# Minibinder design against a DUF2867 domain-containing protein

The target is a DUF2867 domain-containing protein from Actinomycetes.

Target sequence: MTTVWVRRVEAPQVVPGGEDLTDSDYVSAFELTAPRARARTPEEWARATFEGAPAPVRWLLVGGWTLVLGLRLGPRTSPAHVLGWPVPDSGPDSITLAAASRLVAARNVVVVDGARVVWVTSVRFHGRVGRAVWAVAAPVHHLAVPFLLGRAGRRG

Starting binder: EEEEELDARLRDLGFSPKTRRKLLKLVSVVQFYFVRIFRRADAREDAAADSDDGDDDGEEESRELKAEAAIAFVLFLIAFLALLS

A model of the two together, with the target as the first chain:
Amino acid sequence: MTTVWVRRVEAPQVVPGGEDLTDSDYVSAFELTAPRARARTPEEWARATFEGAPAPVRWLLVGGWTLVLGLRLGPRTSPAHVLGWPVPDSGPDSITLAAASRLVAARNVVVVDGARVVWVTSVRFHGRVGRAVWAVAAPVHHLAVPFLLGRAGRRG
Amino acid sequence: EEEEELDARLRDLGFSPKTRRKLLKLVSVVQFYFVRIFRRADAREDAAADSDDGDDDGEEESRELKAEAAIAFVLFLIAFLALLS
Repeated sequence: MTTVWVRRVEAPQVVPGGEDLTDSDYVSAFELTAPRARARTPEEWARATFEGAPAPVRWLLVGGWTLVLGLRLGPRTSPAHVLGWPVPDSGPDSITLAAASRLVAARNVVVVDGARVVWVTSVRFHGRVGRAVWAVAAPVHHLAVPFLLGRAGRRG
Repeated sequence: EEEEELDARLRDLGFSPKTRRKLLKLVSVVQFYFVRIFRRADAREDAAADSDDGDDDGEEESRELKAEAAIAFVLFLIAFLALLS
């Protein structure tokens, strides 16, 4: 019996790497429970979630990130990036994806702990426009993470 | 619940009730297309994994799904532009 499911959870106050999430304007977290969570590194989980997504979904994600949020992304295929997201920190228990624009600064931290994978997203707004743009984007983000993370768990 | 959170945030930003209703509707449409595109693309990959010949049909379906993603993205951009008006 393979039990793979994702639920929204309360975000931790601190993530690996010592970042204090209380300085963020927005934080959310999604937890995947999978018996073989440790079969992948955090980087492999991040890549399975974003780069492993179906092509039309990858196009929608990249389009939203660059054209709606204005995020400055790098190459889509690069060992230093995950679907264009810069990787400032990567280790055995977590990976951080970070990108910014004139509107927002966003981070995605993927933490692997036992039989759990936790995807933590934090955003800092740049002015009133950044706050408004993220308000519109967040409902789609709340679908994207559980759908994509759950898919990655089922295909692992 | 997601709708209530979005409405509250837009209210805090000072948007009129009319503008908030339009933005809520547009976001709902974008969410609908995201789910539709995701499920169809995912089902296609599952079907391709089980099939020996899905070359031309699979390629055409992938192009159609990319076109739908572009339409959903344009709708999302319209919601963004409405924020600026």

All structures and binding effects described here are computed, not measured.

## The nonpolar contacts of helices 2 and 3

Asp12Tyr/Ala69Ile is a much poorer predicted binder than the starting design. Binder Asp12, in helix 1, only grazes target Arg131, while Ala69, in helix 3, lies against target Leu60. The variant has no reliable modelled pose. A branched isoleucine may be too bulky beside that leucine, but the tyrosine could also be responsible.

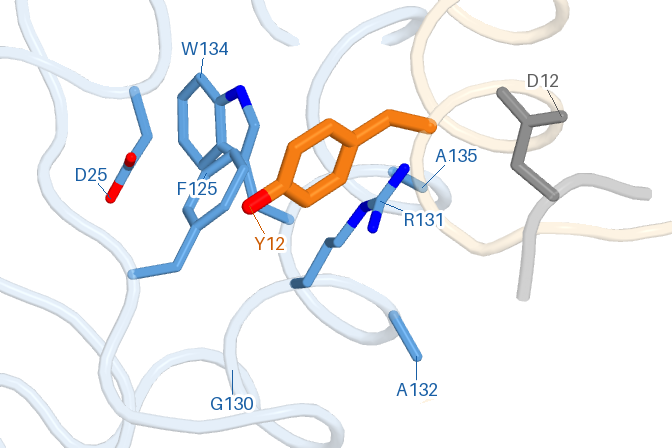
Asp12Tyr overlaid on the earlier pose near target Arg131, Ala132 and Ala135, with the old side chain in gray, the new one in orange and target residues in blue. Each close-up shows one of several predicted models, with close polar atoms joined by dashes; the description keeps to bonds found in a majority of the models.

Glu2Gln/Phe34Ala is predicted to be highly damaging. In helix 1, binder Glu2 rests on target Pro139 and hydrogen-bonds to His142. In helix 2, binder Phe34 fills a nonpolar patch formed by target Val57, Leu143, Ala144 and Phe147. No dependable pose emerges, but alanine would probably leave that patch largely empty, and glutamine removes the charge next to the histidine.

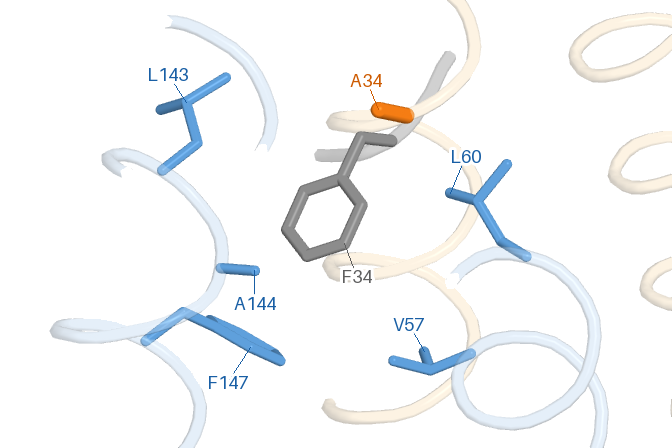
Phe34Ala with target Val57, Leu60, Leu143, Ala144 and Phe147.

Phe34Leu/Ala69Lys also gives a large predicted loss, with the binder's placement uncertain. Leucine keeps binder position 34 nonpolar but has less reach than phenylalanine. Lysine puts a long, charged side chain where a methyl group met target Leu60. Either could disturb the packing.

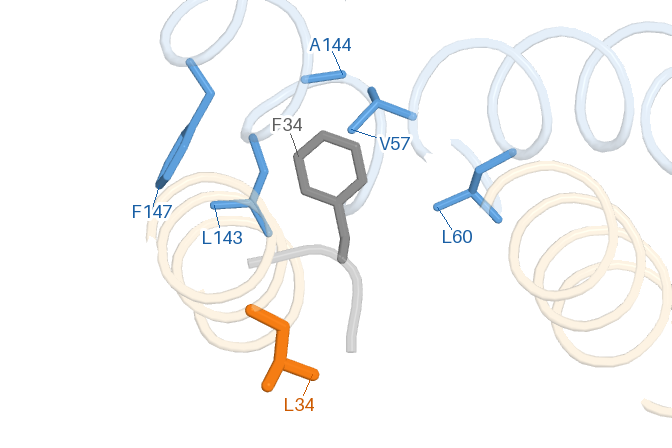
Phe34Leu overlaid on the earlier pose, among target Val57, Leu60, Leu143 and Phe147.

Phe38Leu/Ala41Pro/Glu45Ser is expected to be a far weaker binder. All three sites lie along binder helix 2. Phe38 contacts target Val57, Phe147, Leu148 and Arg151, Ala41 touches target Pro54 and Pro56, and Glu45 forms a salt bridge with target Arg151. There is no trustworthy pose to inspect, though a smaller nonpolar side chain, a helix-disrupting proline and a lost charge are all plausible causes.

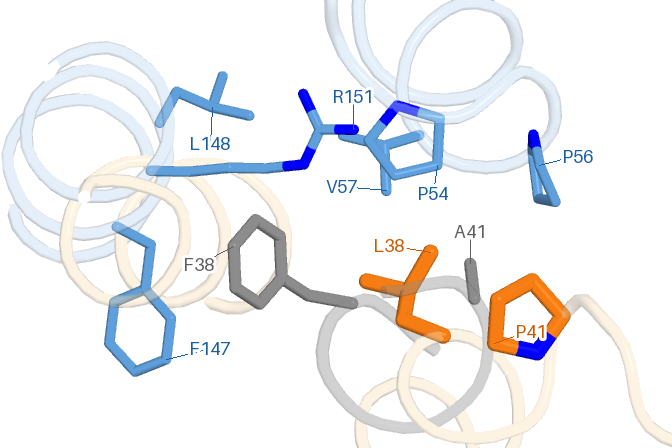
Phe38Leu and Ala41Pro overlaid on the earlier pose, near target Pro54, Pro56, Val57 and Phe147.

Phe34Asp/Ala69Ile/Phe76Trp is expected to reduce affinity sharply and yields no credible pose. Aspartate would bury a charge in the nonpolar patch around binder position 34, and isoleucine again adds bulk beside target Leu60. Binder Phe76, in helix 3, sits among target Val68, Val136, Ala137 and Val140, where a larger ring may not fit. The starting design remains the best design so far.

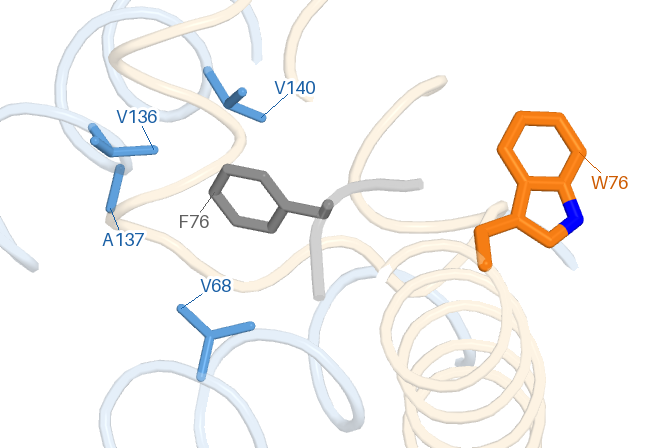
Phe76Trp overlaid on the earlier pose, with target Val68, Val136, Ala137 and Val140.

## The polar contacts and the rim near target Pro56

Gln31Met/Glu45Gln/Ser62Met is a poorer predicted binder. In helix 2, binder Met31 adds packing on target Val140 but cannot make the glutamine's hydrogen bond to the backbone of target Pro139. Binder Gln45 still reaches target Arg151, with a hydrogen bond in place of the salt bridge. In helix 3, Met62 settles on target Ala55 and Pro56, where serine made only a glancing contact. The extra packing seems not to repay the weakened polar interactions.

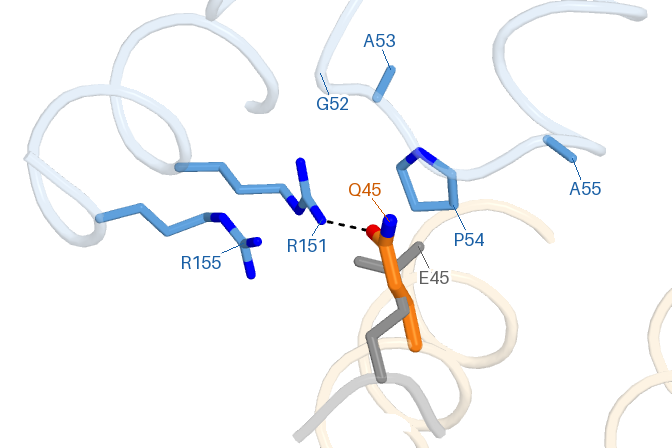
Glu45Gln with target Pro54, Arg151 and Arg155.

Lys66Tyr/Ala72Val brings a predicted gain and becomes the best design so far. Both sites are in binder helix 3. Tyr66 keeps the lysine's contacts with target Pro56 and Trp59 and adds Ala55; an aromatic ring is a natural partner for proline and tryptophan. Val72 reaches target Leu60, whereas alanine had no consistent contact. Binder Phe73 also moves onto target Leu60 and off Leu67. Better coverage of this nonpolar stretch probably explains the gain, though the two substitutions cannot be separated.

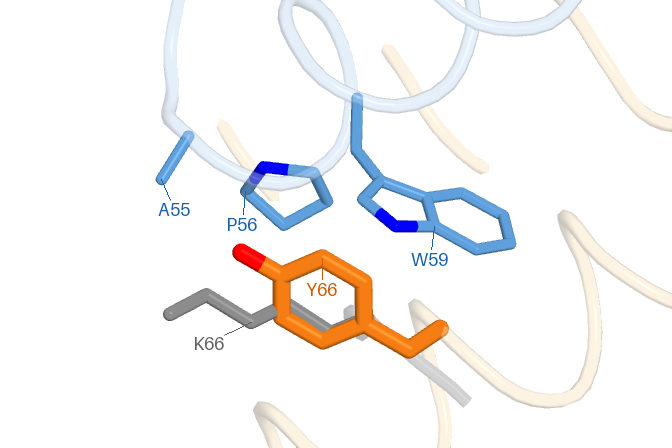
Lys66Tyr with target Ala55, Pro56 and Trp59.

Leu13Tyr/Val35Ile is predicted to be very damaging. Binder Tyr13, in helix 1, still lies on target Arg131 and Ala132, but the backbone hydrogen bond from this position to target Arg128 disappears. Binder Ile35, in helix 2, touches target Leu143 and Phe147 just as valine did. Binder Glu2 also slips off target Pro139, so helix 1 may be slightly displaced. These modest changes do not fully explain so large a loss.

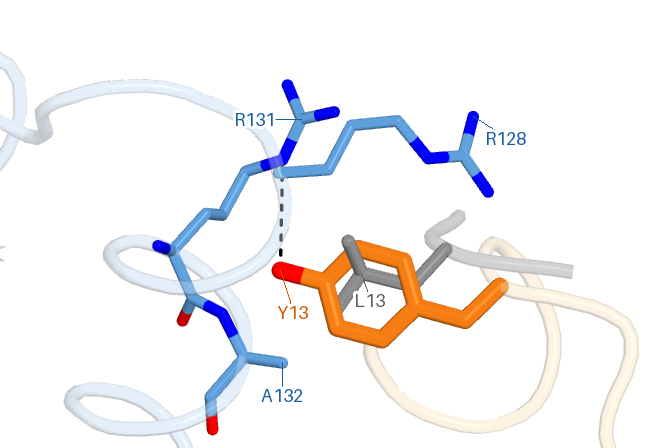
Leu13Tyr with target Arg128, Arg131 and Ala132.

## Around target Pro54, Trp59 and Leu60

Ala69Gly/Phe80Leu is expected to be a stronger binder, and both helix 3 substitutions are carried forward. Binder Ala69 is by now packed against target Trp59 and Leu60, which glycine only brushes. Binder Leu80 keeps the phenylalanine's contact with target Val133. The contacts offer no clear reason for the gain. Tight space at position 69 would fit both this result and the predicted losses with isoleucine and lysine, but none of these was tested alone.

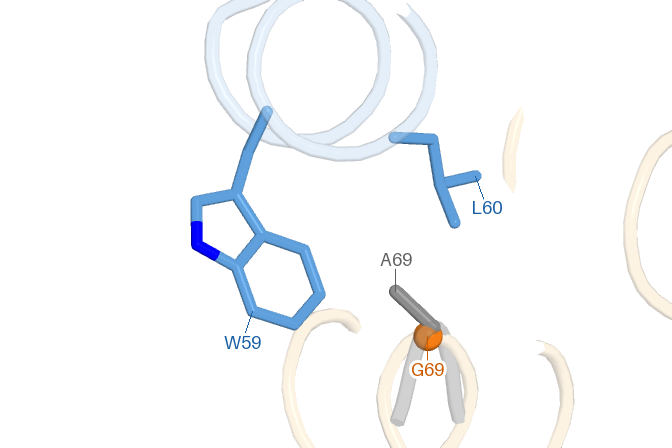
Ala69Gly with target Trp59 and Leu60.

Phe34Met/Asp42Phe/Leu83Ile is predicted to be advantageous and becomes the best design so far. In helix 2, binder Phe42 gives up the aspartate's salt bridges to target Arg151 and Arg155, and instead packs against target Pro54, Phe147 and Arg151. Binder Met34 keeps target Val140 and trades Leu143 and Ala144 for Leu60. In helix 3, binder Ile83 holds target Ala132 and Val133 but loses Val136.

The new ring may help by extending the nonpolar interface while binder Glu45 and Asp46 still pair with the target's arginines. Methionine, long and flexible, may suit position 34 in a way that alanine, leucine and aspartate do not. No single substitution can be credited.

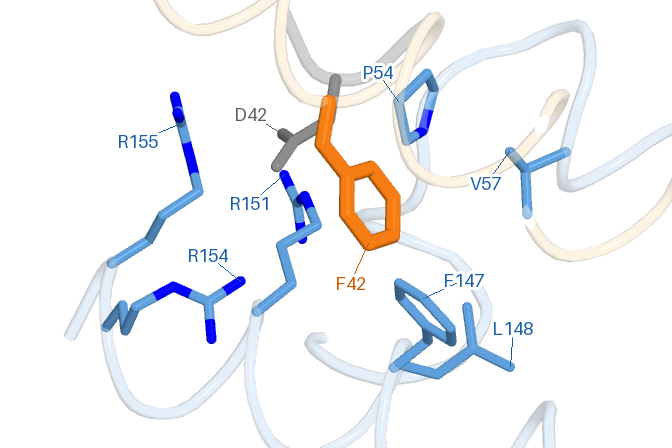
Asp42Phe with target Pro54, Phe147, Arg151 and Arg155.

Arg9Phe/Phe38Tyr/Tyr66Arg produces a large predicted loss and no reliable pose. Binder Arg9, in helix 1, makes only marginal contact with target Tyr26 and Ala135. Binder Phe38 now sits among target Val57, Ala144 and Phe147, a nonpolar setting that may have no place for a hydroxyl. Arginine at position 66 swaps the ring on target Pro56 and Trp59 for a flexible, charged side chain.

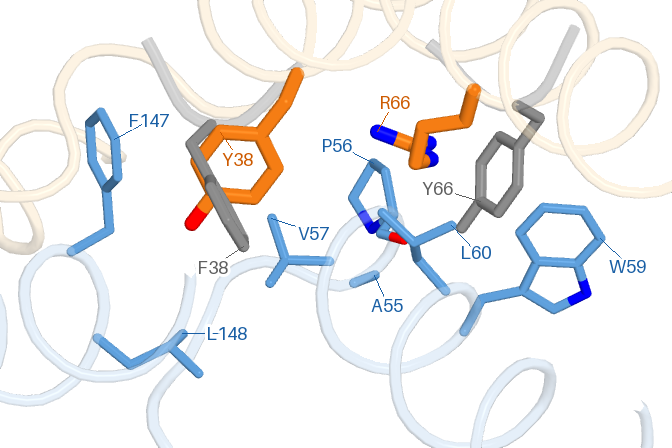
Phe38Tyr and Tyr66Arg overlaid on the earlier pose, near target Pro56, Val57, Trp59 and Phe147.

## Helix 1 and the charged contacts

Glu2His/Leu6Tyr is expected to reduce affinity. Binder His2 has no stable contact, so the packing on target Pro139 and the hydrogen bond to His142 are gone. Binder Tyr6 lies on target Pro139, whereas leucine lay on Ala135. Binder Glu5 gains a salt bridge with target Arg8, but binder Phe15 and Val27 lose their contacts with target Ala132 and Val136, respectively. This suggests that helix 1 and its neighbors sit less snugly.

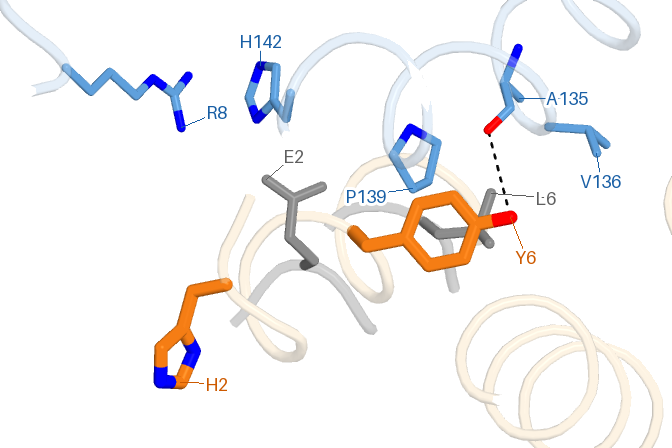
Glu2His and Leu6Tyr with target Arg8, Ala135, Pro139 and His142.

Leu10Phe/Asp12Leu/Glu45Met is a much poorer predicted binder, and its pose is unresolved. Binder Leu10 and Asp12 only skim target Ala135 and Arg131, respectively. Binder Glu45, however, forms salt bridges with target Arg151 and Arg155, which methionine cannot replace. That is a likely cost, although the added bulk or lost charge in helix 1 may also matter.

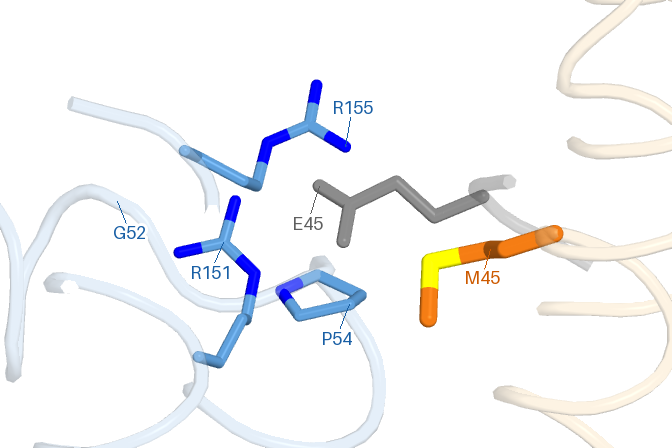
Glu45Met overlaid on the earlier pose, with target Pro54, Arg151 and Arg155.

Glu2Asn/Phe38Tyr/Glu45Asn is expected to bind far more weakly, again without a dependable pose. Asparagine is shorter than glutamate and uncharged, so binder position 2 may no longer reach target His142, and position 45 cannot form salt bridges with the target's arginines. Tyr38 once more brings a hydroxyl into nonpolar surroundings.

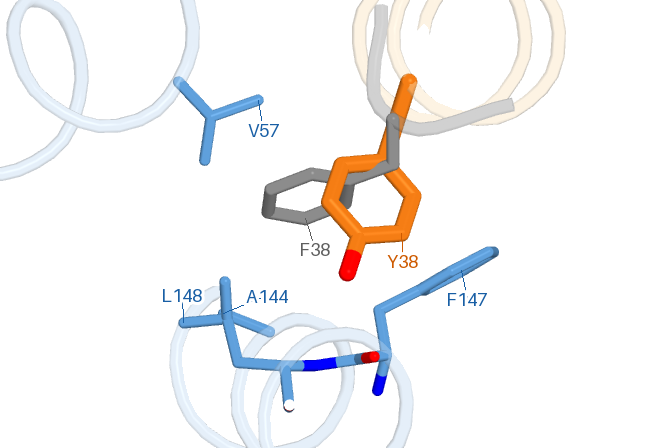
Phe38Tyr with target Val57, Ala144, Phe147 and Leu148.

Glu2Arg/Glu5Arg is predicted to be severely damaging. Both substitutions reverse a charge in binder helix 1, where Glu2 bonds to target His142 and Glu5 lies just within reach of target Arg8. The variant cannot be placed with confidence, but a lost hydrogen bond and repulsion from the target's arginine are reasonable explanations.

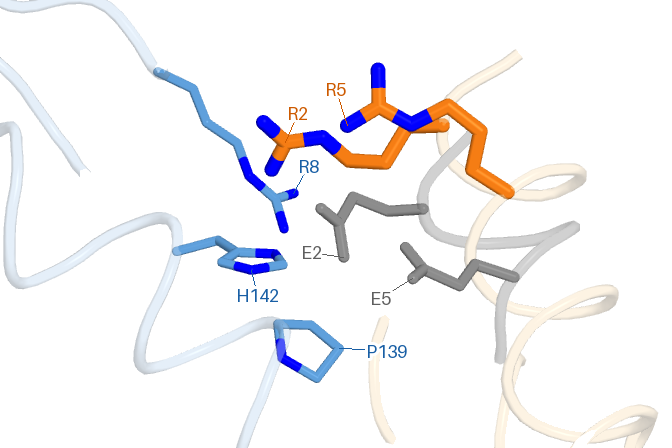
Glu2Arg and Glu5Arg with target Arg8, Pro139 and His142.

Glu2Asp/Arg9Ile gives a large predicted loss. Binder Asp2 keeps the negative charge but makes no lasting contact, which suggests that glutamate's length matters too. Binder Ile9 packs on target Arg128 and Arg131, away from the arginine's light contacts with Tyr26 and Ala135. The binder's pose shifts, and its Leu13 loses the backbone hydrogen bond to target Arg128. Either substitution could drive that movement.

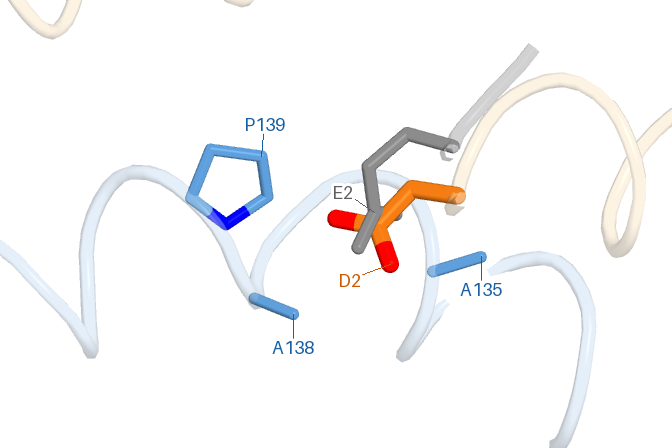
Glu2Asp, with the old binder overlaid on the new pose, near target Ala135, Ala138 and Pro139.

## Helix 3 at target Ala132 and Val133

Leu80Ile/Ile83Trp is expected to be a much weaker binder. Binder position 80 exchanges a faint contact with target Val133 for an equally faint one with Val68. Binder Ile83 packs on target Ala132 and Val133, but tryptophan finds no steady contact. Its ring is probably too large for a site that accepts leucine or isoleucine.

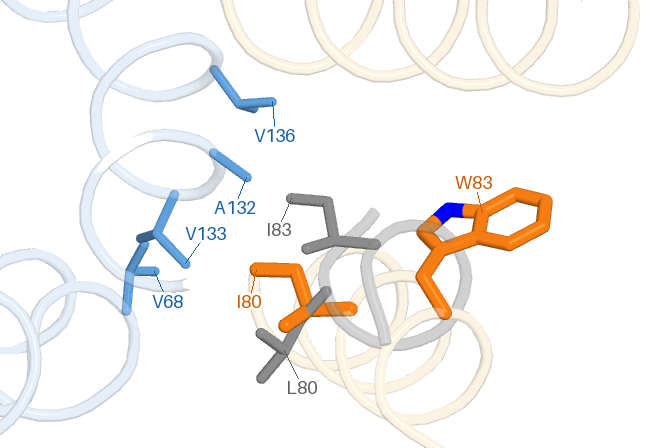
Leu80Ile and Ile83Trp with target Val68, Ala132, Val133 and Val136.

## The whole interface

The best design overall carries Phe34Met/Asp42Phe/Lys66Tyr/Ala69Gly/Ala72Val/Phe80Leu/Leu83Ile. It is a far better predicted binder than the starting design, and its interface is modelled with confidence.

Final binder: EEEEELDARLRDLGFSPKTRRKLLKLVSVVQFYMVRIFRRAFAREDAAADSDDGDDDGEEESRELYAEGAIVFVLFLIALLAILS

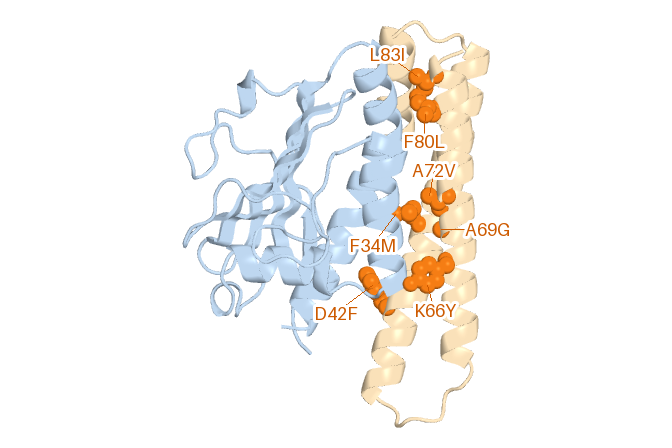
The final complex, with the target in pale blue, the binder in pale orange and side chains that differ from the start as orange spheres.

## What the predictions favor

Because every variant combines substitutions, the preferences at individual positions are inferences. The predictions favor a broad nonpolar core. On binder helix 2, this means methionine at 34 against target Leu60 and Val140, and phenylalanine at 38 and 42 around target Phe147. On binder helix 3, it means tyrosine at 66 against target Pro56 and Trp59, valine at 72 against target Leu60, and the retained Phe73 and Phe76. Position 69 appears to need a very small residue, and 83 a medium-sized aliphatic one for target Ala132 and Val133.

Around that core, the predictions favor keeping the polar contacts: binder Glu2 with target His142, the binder's Leu13 backbone with target Arg128, binder Gln31 with the target's Pro139 backbone, and binder Glu45 and Asp46 with the patch formed by target Arg151 and Arg155. Not every salt bridge is needed, since those at binder position 42 are lost in an improved variant.

The changes to avoid, as predicted here, are replacing binder Glu2 or Glu45, putting a short or charged residue at 34, leucine or tyrosine at 38, bulk at 69 or tryptophan at 83, and adding positive charge near target Arg8.